Side-chain choices for an antibody Fv against an ESAT-6-like protein

The target is an ESAT-6-like protein from Bacillota: MAYFQVTSSDLRSKAGRLSDLNSQFKARASQLGEQETSLCSMWEGQAKDAFHQAFLRDRQQMDAFILLIERYIQALLEIANRYEQAENRNREIAAARKY

The starting antibody Fv is: VH: QVQLQQSGPRLVRPSQTLSLTCAISGDSITNAPIAWSWIRQSPSRGLEWLGRTQYKSGWNNDYAVSVKSRITVNPDTSRNQFTLQLNSVTPEDTALYYCARSNMLKFALDIWGQGTLVTVSS VL: QSALTQPASVSGSPGQSITISCTGTSSEVGILLTVSWYQQHPDKAPKVLLYEDSKRPSGVSSRFSGSKSGNTASLTISGLQAEDQADYHCSSLTSNKIEVFGGGTKLTVL

A model of the two together, with the target as the first chain:
Amino acid sequence: MAYFQVTSSDLRSKAGRLSDLNSQFKARASQLGEQETSLCSMWEGQAKDAFHQAFLRDRQQMDAFILLIERYIQALLEIANRYEQAENRNREIAAARKY
Amino acid sequence: QVQLQQSGPRLVRPSQTLSLTCAISGDSITNAPIAWSWIRQSPSRGLEWLGRTQYKSGWNNDYAVSVKSRITVNPDTSRNQFTLQLNSVTPEDTALYYCARSNMLKFALDIWGQGTLVTVSS
Amino acid sequence: QSALTQPASVSGSPGQSITISCTGTSSEVGILLTVSWYQQHPDKAPKVLLYEDSKRPSGVSSRFSGSKSGNTASLTISGLQAEDQADYHCSSLTSNKIEVFGGGTKLTVL
């Protein structure tokens, strides 16, 4: 049976794992920000300012990726919800057959 | 036609716990990608998101930093409702409280309750 | 304080277009990744006008449009009508999954 390879529970578990990984990536991005702040406190001048501005742009891209992954997680949850509803409807149809 | 009906006391004494209930009709509290949020509004702070609960692989909660140490949002699947519990209230917690449905794919609060004005006063 | 800055008030005459800005105020929220807009009439709950910067839910007039450029999102109301007199709020989700609102903008129709 093809549909037993992918269940609503499996999809929700994968969404949970992706959520954990996304949180770990966010923690690493925050750690990079802390290190960049510490590094920039060690020198002055136009080279430091240019480095800092480039880092802020890269940090923006990391935050955008974190939110993109969150949207993928929510899409997986929506798919899992549809699978669960379809399976419940099939069970209700089967259970309703009585006489 | 999803509707959110709020209930709970309108007067709470300082240091006590504020508790509000939001009953959901026309939708399931476990519906994805839907989450269920609490927001409050006051003249001094405007709209302030407090927190949300969402059914993922279990219940997942996110809270605003300003209230994280005092807030709990509890889903109740059997009654299709969710509650706000805010501990150790002060007069600064006086506000108009709303529950709302969050679409987490669109990042939109698309359905709101009517609001409950809660006064914290001795 | 609010992580999103809006003008406190704007005004316009019927038939004109007005624009309300929403700007991030910190480095982590200053990049507006996805913005929603809400209309709130007196004594009413907010109602979603736009999501994902510019998309309209069913039932929202095409007079409401949105855009985003860099750190600033904009709500534009064209063909201003008396019924547009309300408070307008922007909102964004941060990468911490915390939702933030702007301080709100009171629109007066003269």

Residues are numbered sequentially along each chain, not by an antibody scheme. Antibody residues are marked heavy or light, and the rest belong to the target. Every structure and binding effect here is computed, not measured.

The site is helical. At the start, the heavy chain meets target R12 and the stretch from E70 to N81, while the light chain covers target K26 and the stretch from Q60 to L67. Each variant is built on and compared with the best design so far, the current lead.

Light I31, in CDR-L1, rests against target Q60. Should light I31S be considered a gain-of-binding variant?

Prediction: No, it loses binding. No reliable bound arrangement emerges, so serine's contacts are unknown. It may offer too little nonpolar surface to replace isoleucine. The starting design remains the current lead.

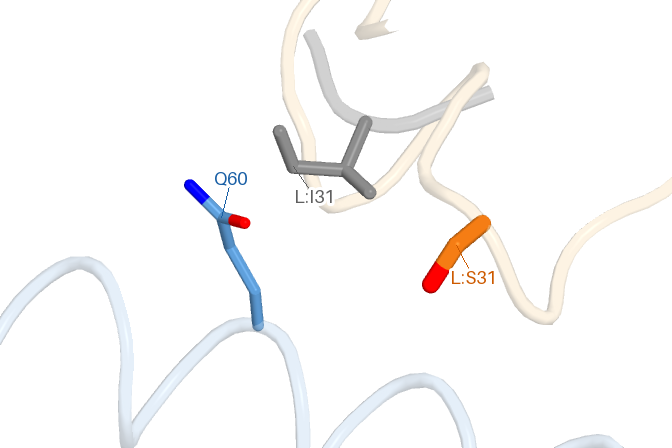
Light I31S is laid onto the earlier design's pose near target Q60, with the old side chain gray, the new one orange and the target blue. Dashes in these pictures mark polar contacts in a single prediction; a bond that most other predictions lack is treated as absent in the text.

In the same loop, light L33 lies against target D63, A64 and L67. Would light L33G be a gain or a loss for binding to the target?

Prediction: A gain. The glycine backbone hydrogen-bonds to target R71, light I31 gains contact with target D63 and L67, and light S26 reaches target Q60. Removing the side chain probably lets the loop settle differently against the helix. Light L33G is carried forward.

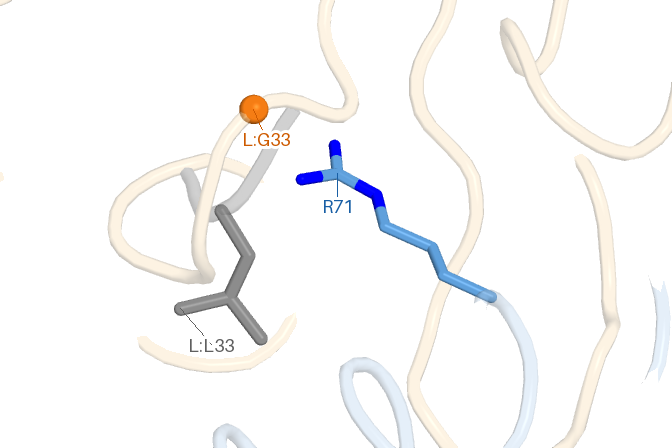
Light L33G is shown with target R71, the old binder laid onto the new pose.

Heavy L105, in CDR-H3, sits against target R71 and Q74. Is heavy L105Y best labelled gain, loss or neutral for binding?

Prediction: Loss, and a large one. The variant cannot be placed on the target with confidence. A plausible reason is that tyrosine's long, rigid ring does not fit where leucine does. The current lead keeps leucine.

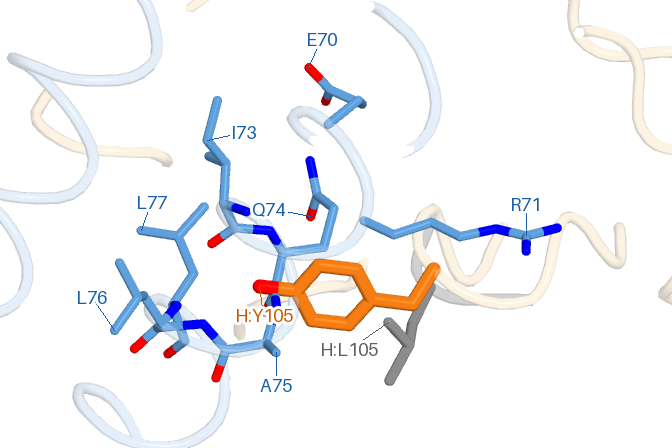
Heavy L105Y is laid onto the earlier design's pose, among target residues including R71, Q74 and A75.

Light S95, in CDR-L3, hydrogen-bonds to target D63 and touches both D63 and I66. In which direction, if any, does light S95H move binding?

Prediction: Downward, and steeply. There is no trustworthy pose to inspect. Serine's small hydroxyl suits a close approach to a carboxylate, and histidine may be too bulky to preserve that geometry. Serine stays.

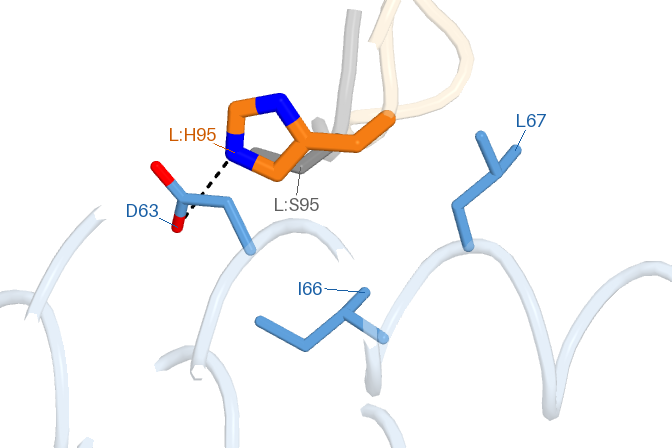
Light S95H is shown with target D63, I66 and L67.

Light G33 holds target R71 through a backbone hydrogen bond. Does light G33A, which adds a methyl group, count as a gain-of-binding variant?

Prediction: No, it loses binding. The hydrogen bond disappears, and alanine only grazes target L67 and R71. Some contacts form elsewhere, but light S26 leaves target Q60, light I31 leaves target D63, and heavy F107 leaves target R71. Since glycine outranks both alanine and leucine, the loop probably needs its flexibility or its lack of a side chain. Glycine stays.

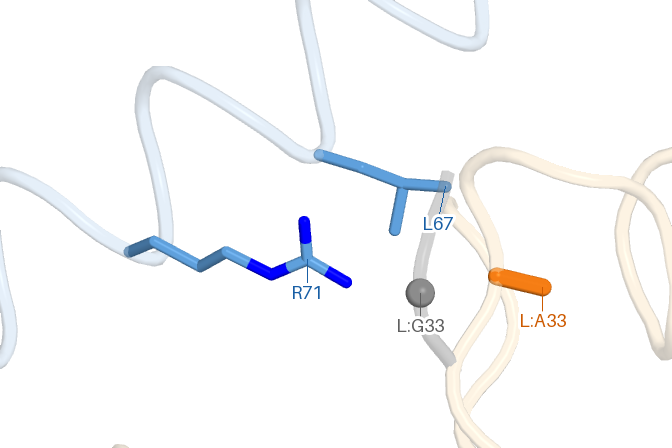
Light G33A is shown with target L67 and R71.

Next door, light T34 just brushes target L67 and R71. Would light T34W be a gain or a loss for binding?

Prediction: A loss. Tryptophan leans on target R71, and a few other contacts appear, but heavy F107 loses R71 and heavy K56 loses its salt bridge to target E70. The large ring seems to make its contact at the expense of the surrounding fit. Threonine is retained.

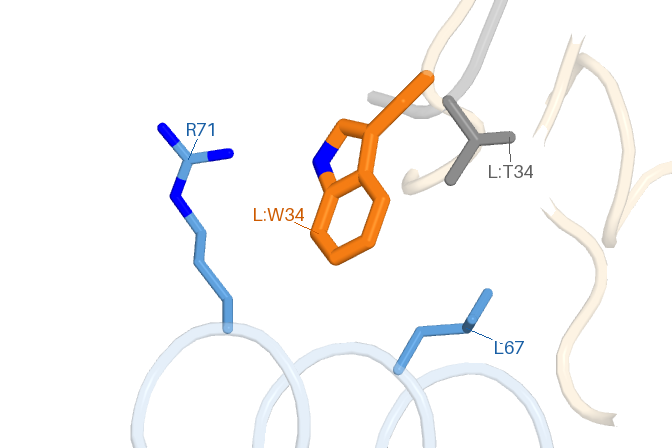
Light T34W is shown with target L67 and R71.

Heavy N31, in CDR-H1, hydrogen-bonds to target N81. Which label fits the binding of heavy N31S: gain, loss or neutral?

Prediction: Gain. Serine hardly reaches target N81, but heavy T30 gains a backbone hydrogen bond to target R12 and heavy L105 meets target A75. Meanwhile, target R71 loses its contact with heavy F107 and its backbone hydrogen bond with light L32. The shorter side chain may let CDR-H1 sit better, though this mixed exchange does not settle the cause. Heavy N31S joins light L33G in the current lead.

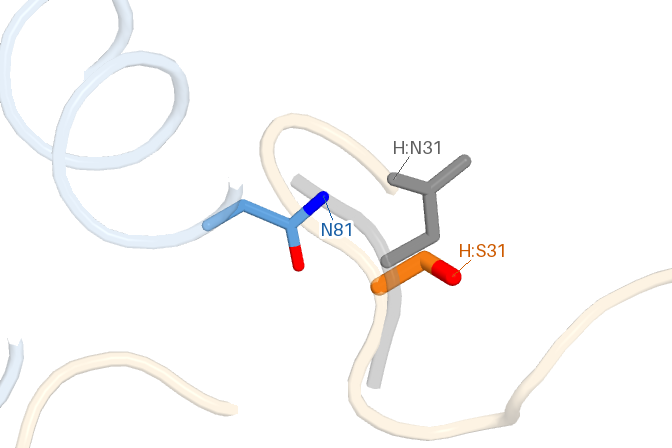
Heavy N31S is shown with target N81.

Heavy S31 now has only a glancing contact with target N81. Which way, if at all, does binding move with heavy S31R?

Prediction: Downward, by a wide margin. No dependable pose is found. With serine ahead of asparagine and arginine far behind, this position appears to prefer a small residue, although the added charge could also matter. Serine stays.

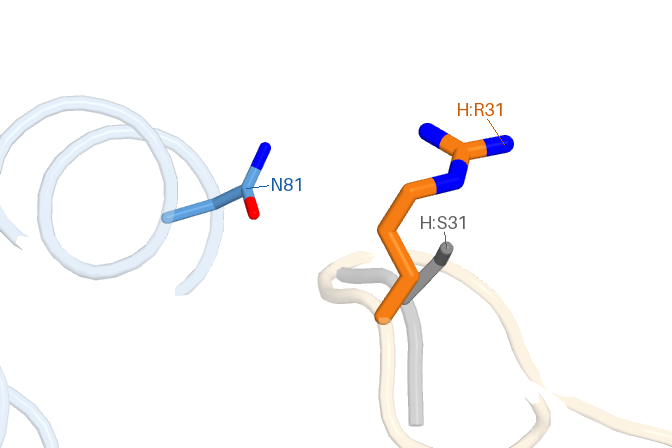
Heavy S31R is shown with target N81.

Heavy Y55, in CDR-H2, lies against target R12 and makes a backbone hydrogen bond to it. Should heavy Y55E be considered a gain-of-binding variant?

Prediction: No, it loses a great deal of binding. Glutamate could in principle pair with arginine, yet the variant has no convincing bound structure. The broad aromatic surface likely serves target R12 better than an opposite charge does. Tyrosine is kept.

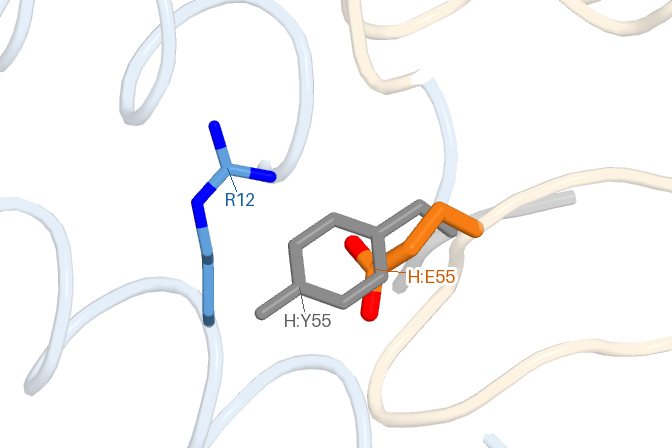
Heavy Y55E is shown with target R12.

In the current lead, heavy L105 contacts target A75 as well as R71 and Q74. On this background, would heavy L105Y be a gain or a loss for binding?

Prediction: A large loss. Again the complex cannot be modelled with confidence. The same result on two backgrounds supports the inference that this patch of helix accommodates leucine but not tyrosine. Leucine stays.

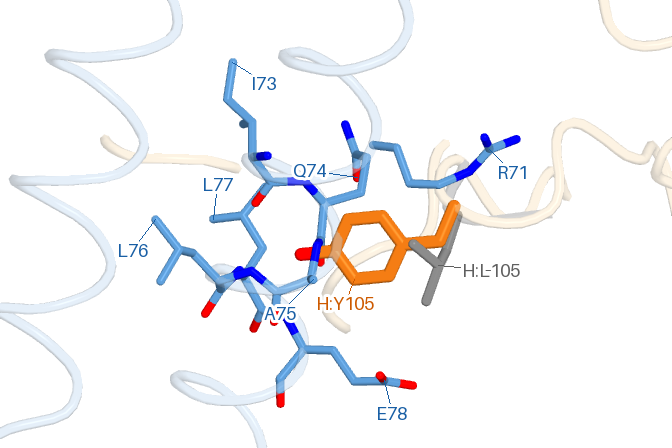
Heavy L105Y is laid onto the earlier design's pose, near target residues including R71, Q74, A75 and E78.

Heavy N103, in CDR-H3, makes no consistent contact with the target. Is heavy N103D a gain, a loss or neutral for binding?

Prediction: Neutral. Aspartate makes no consistent contact either. Heavy F107 regains target R71, while heavy A32 slips off target N81. A similarly sized residue away from the contact surface plausibly changes little, and the mutation is not adopted.

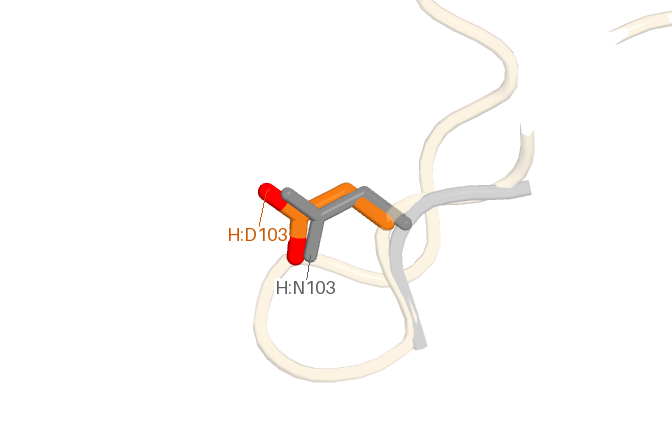
Heavy N103D is shown, with no target residue near enough to draw.

Light T34 now only skims target L67. With heavy N31S in place, what is the direction of any binding change for light T34W?

Prediction: Downward, binding deteriorates. Tryptophan again settles on target R71. Despite gains elsewhere, heavy L105 loses that arginine and light I31 loses target D63 and L67. The lost contacts differ in part between backgrounds, but both cases suggest that bulk here disturbs the neighbours. Threonine stays.

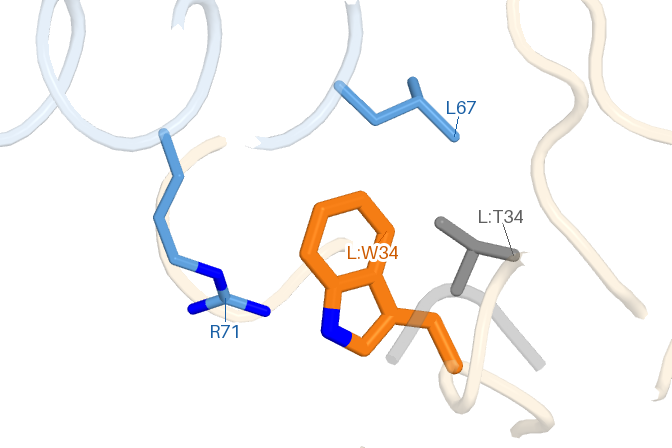
Light T34W is shown beside target L67 and R71.

Light S27, in CDR-L1, makes marginal contact with target D63. Does light S27D qualify as a gain-of-binding variant?

Prediction: No, binding is about the same. The aspartate puts a negative charge near that of target D63, while heavy F107 picks up target R71 and light I31 picks up target A64. Repulsion and added packing may roughly cancel. The current lead is unchanged.

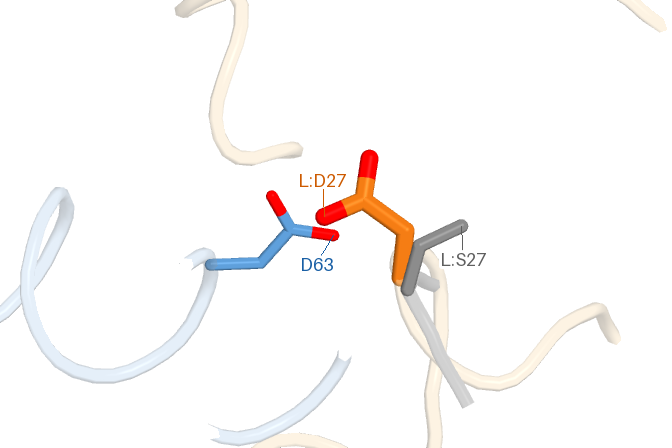
Light S27D is shown with target D63.

Light K97, in CDR-L3, rests on target E70. Would light K97L be a gain or a loss for binding?

Prediction: A gain. Leucine keeps the contact with target E70, heavy F107 meets target R71, and light I31 meets target A64. The lysine is modelled as packing without a salt bridge, so leucine may supply similar surface without the cost of partly burying a charge. Light K97L is carried forward with light L33G and heavy N31S.

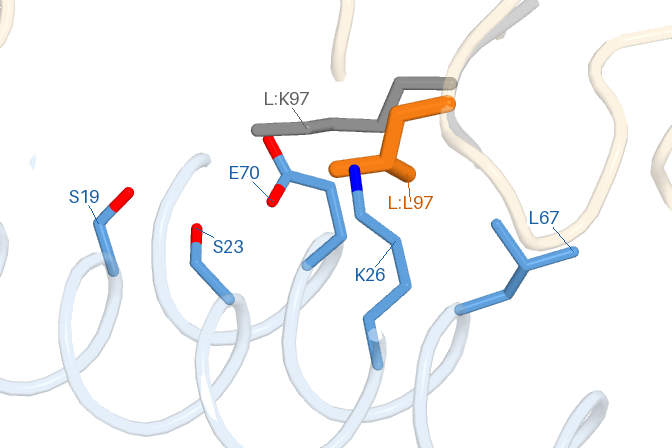
Light K97L is shown with target S19, S23, K26, L67 and E70.

Heavy L109, in CDR-H3, has no lasting contact with the target. How should heavy L109I be labelled for binding: gain, loss or neutral?

Prediction: Neutral. Isoleucine also stays off the target, although heavy F107 adds a contact with target E70. Exchanging these isomers probably alters the loop very little. Leucine is retained.

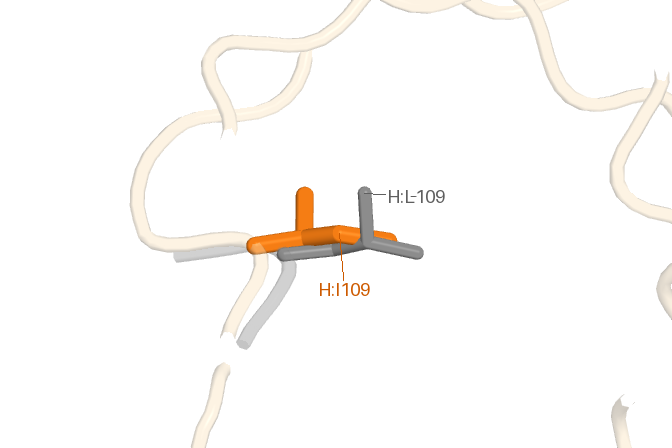
Heavy L109I is shown, with no target residue close enough to appear.

Heavy F107, in the same loop, lies against target R71. In which direction, if any, does heavy F107W shift binding?

Prediction: No clear directional change. Tryptophan keeps target R71 and also reaches L67. Either aromatic ring appears adequate, and the extra contact brings no evident benefit. Phenylalanine stays.

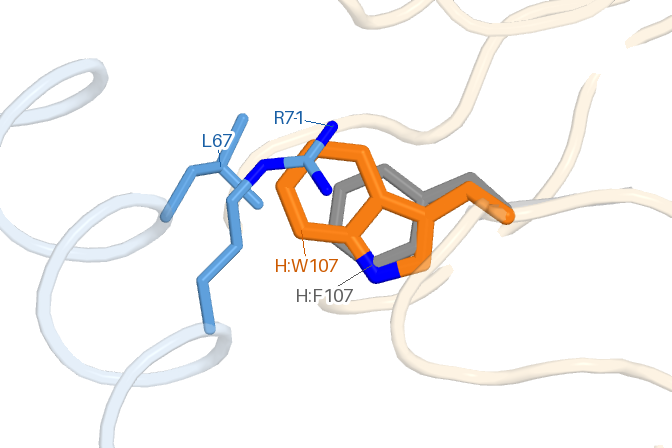
Heavy F107W is shown with target L67 and R71.

Light L32, in CDR-L1, scarcely meets target R71. Should light L32I be considered a gain-of-binding variant?

Prediction: No, binding is neutral. Isoleucine engages target A64, L67 and L68, and light T34 meets target L67, but light I31 gives up target D63, A64 and L67. One residue seems to take over its neighbour's job, and the mutation is not kept.

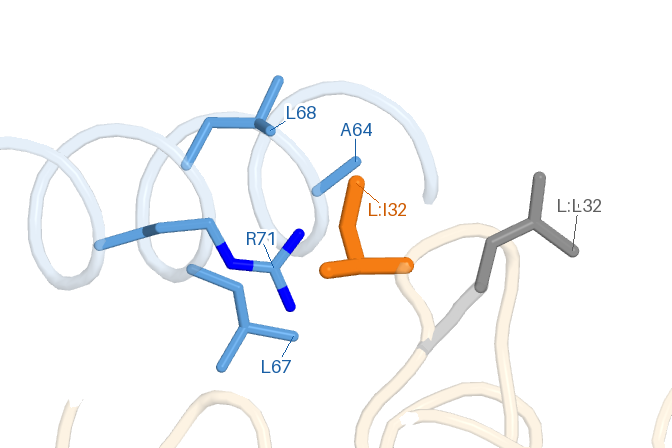
Light L32I is shown with target A64, L67, L68 and R71.

The best design overall combines heavy N31S with light L33G and light K97L: VH: QVQLQQSGPRLVRPSQTLSLTCAISGDSITSAPIAWSWIRQSPSRGLEWLGRTQYKSGWNNDYAVSVKSRITVNPDTSRNQFTLQLNSVTPEDTALYYCARSNMLKFALDIWGQGTLVTVSS VL: QSALTQPASVSGSPGQSITISCTGTSSEVGILGTVSWYQQHPDKAPKVLLYEDSKRPSGVSSRFSGSKSGNTASLTISGLQAEDQADYHCSSLTSNLIEVFGGGTKLTVL

Its predicted binding is far better than that of the start, and its modelled interface is moderately confident.

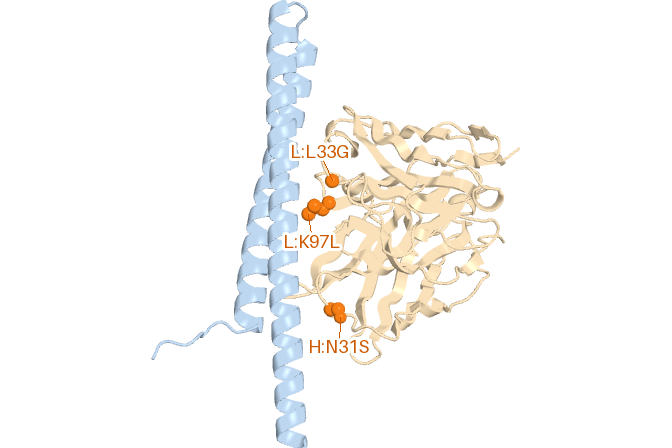
The whole final complex is shown with the target pale blue, the binder pale orange and the side chains that differ from the start as orange spheres.

What, then, does this target want from a binder? On the heavy chain, the predictions favor an aromatic Y55 against target R12, the aliphatic L105 against target R71 and Q74, phenylalanine or tryptophan at 107 beside target R71, and a small serine at 31. Heavy K56 forms a salt bridge with target E70 and heavy Q54 hydrogen-bonds to target Q74, though no variant tests either position.

On the light chain, they favor a hydrophobic I31 against target D63, A64 and L67, glycine at 33 for a backbone hydrogen bond to target R71, the small hydroxyl of S95 at target D63, and leucine over lysine at 97 beside target E70.

They disfavor the added bulk of arginine at heavy 31, tyrosine at heavy 105, tryptophan at light 34, histidine at light 95 and even alanine at light 33. They also argue against trading the packing surface of light I31 for serine, or that of heavy Y55 for glutamate.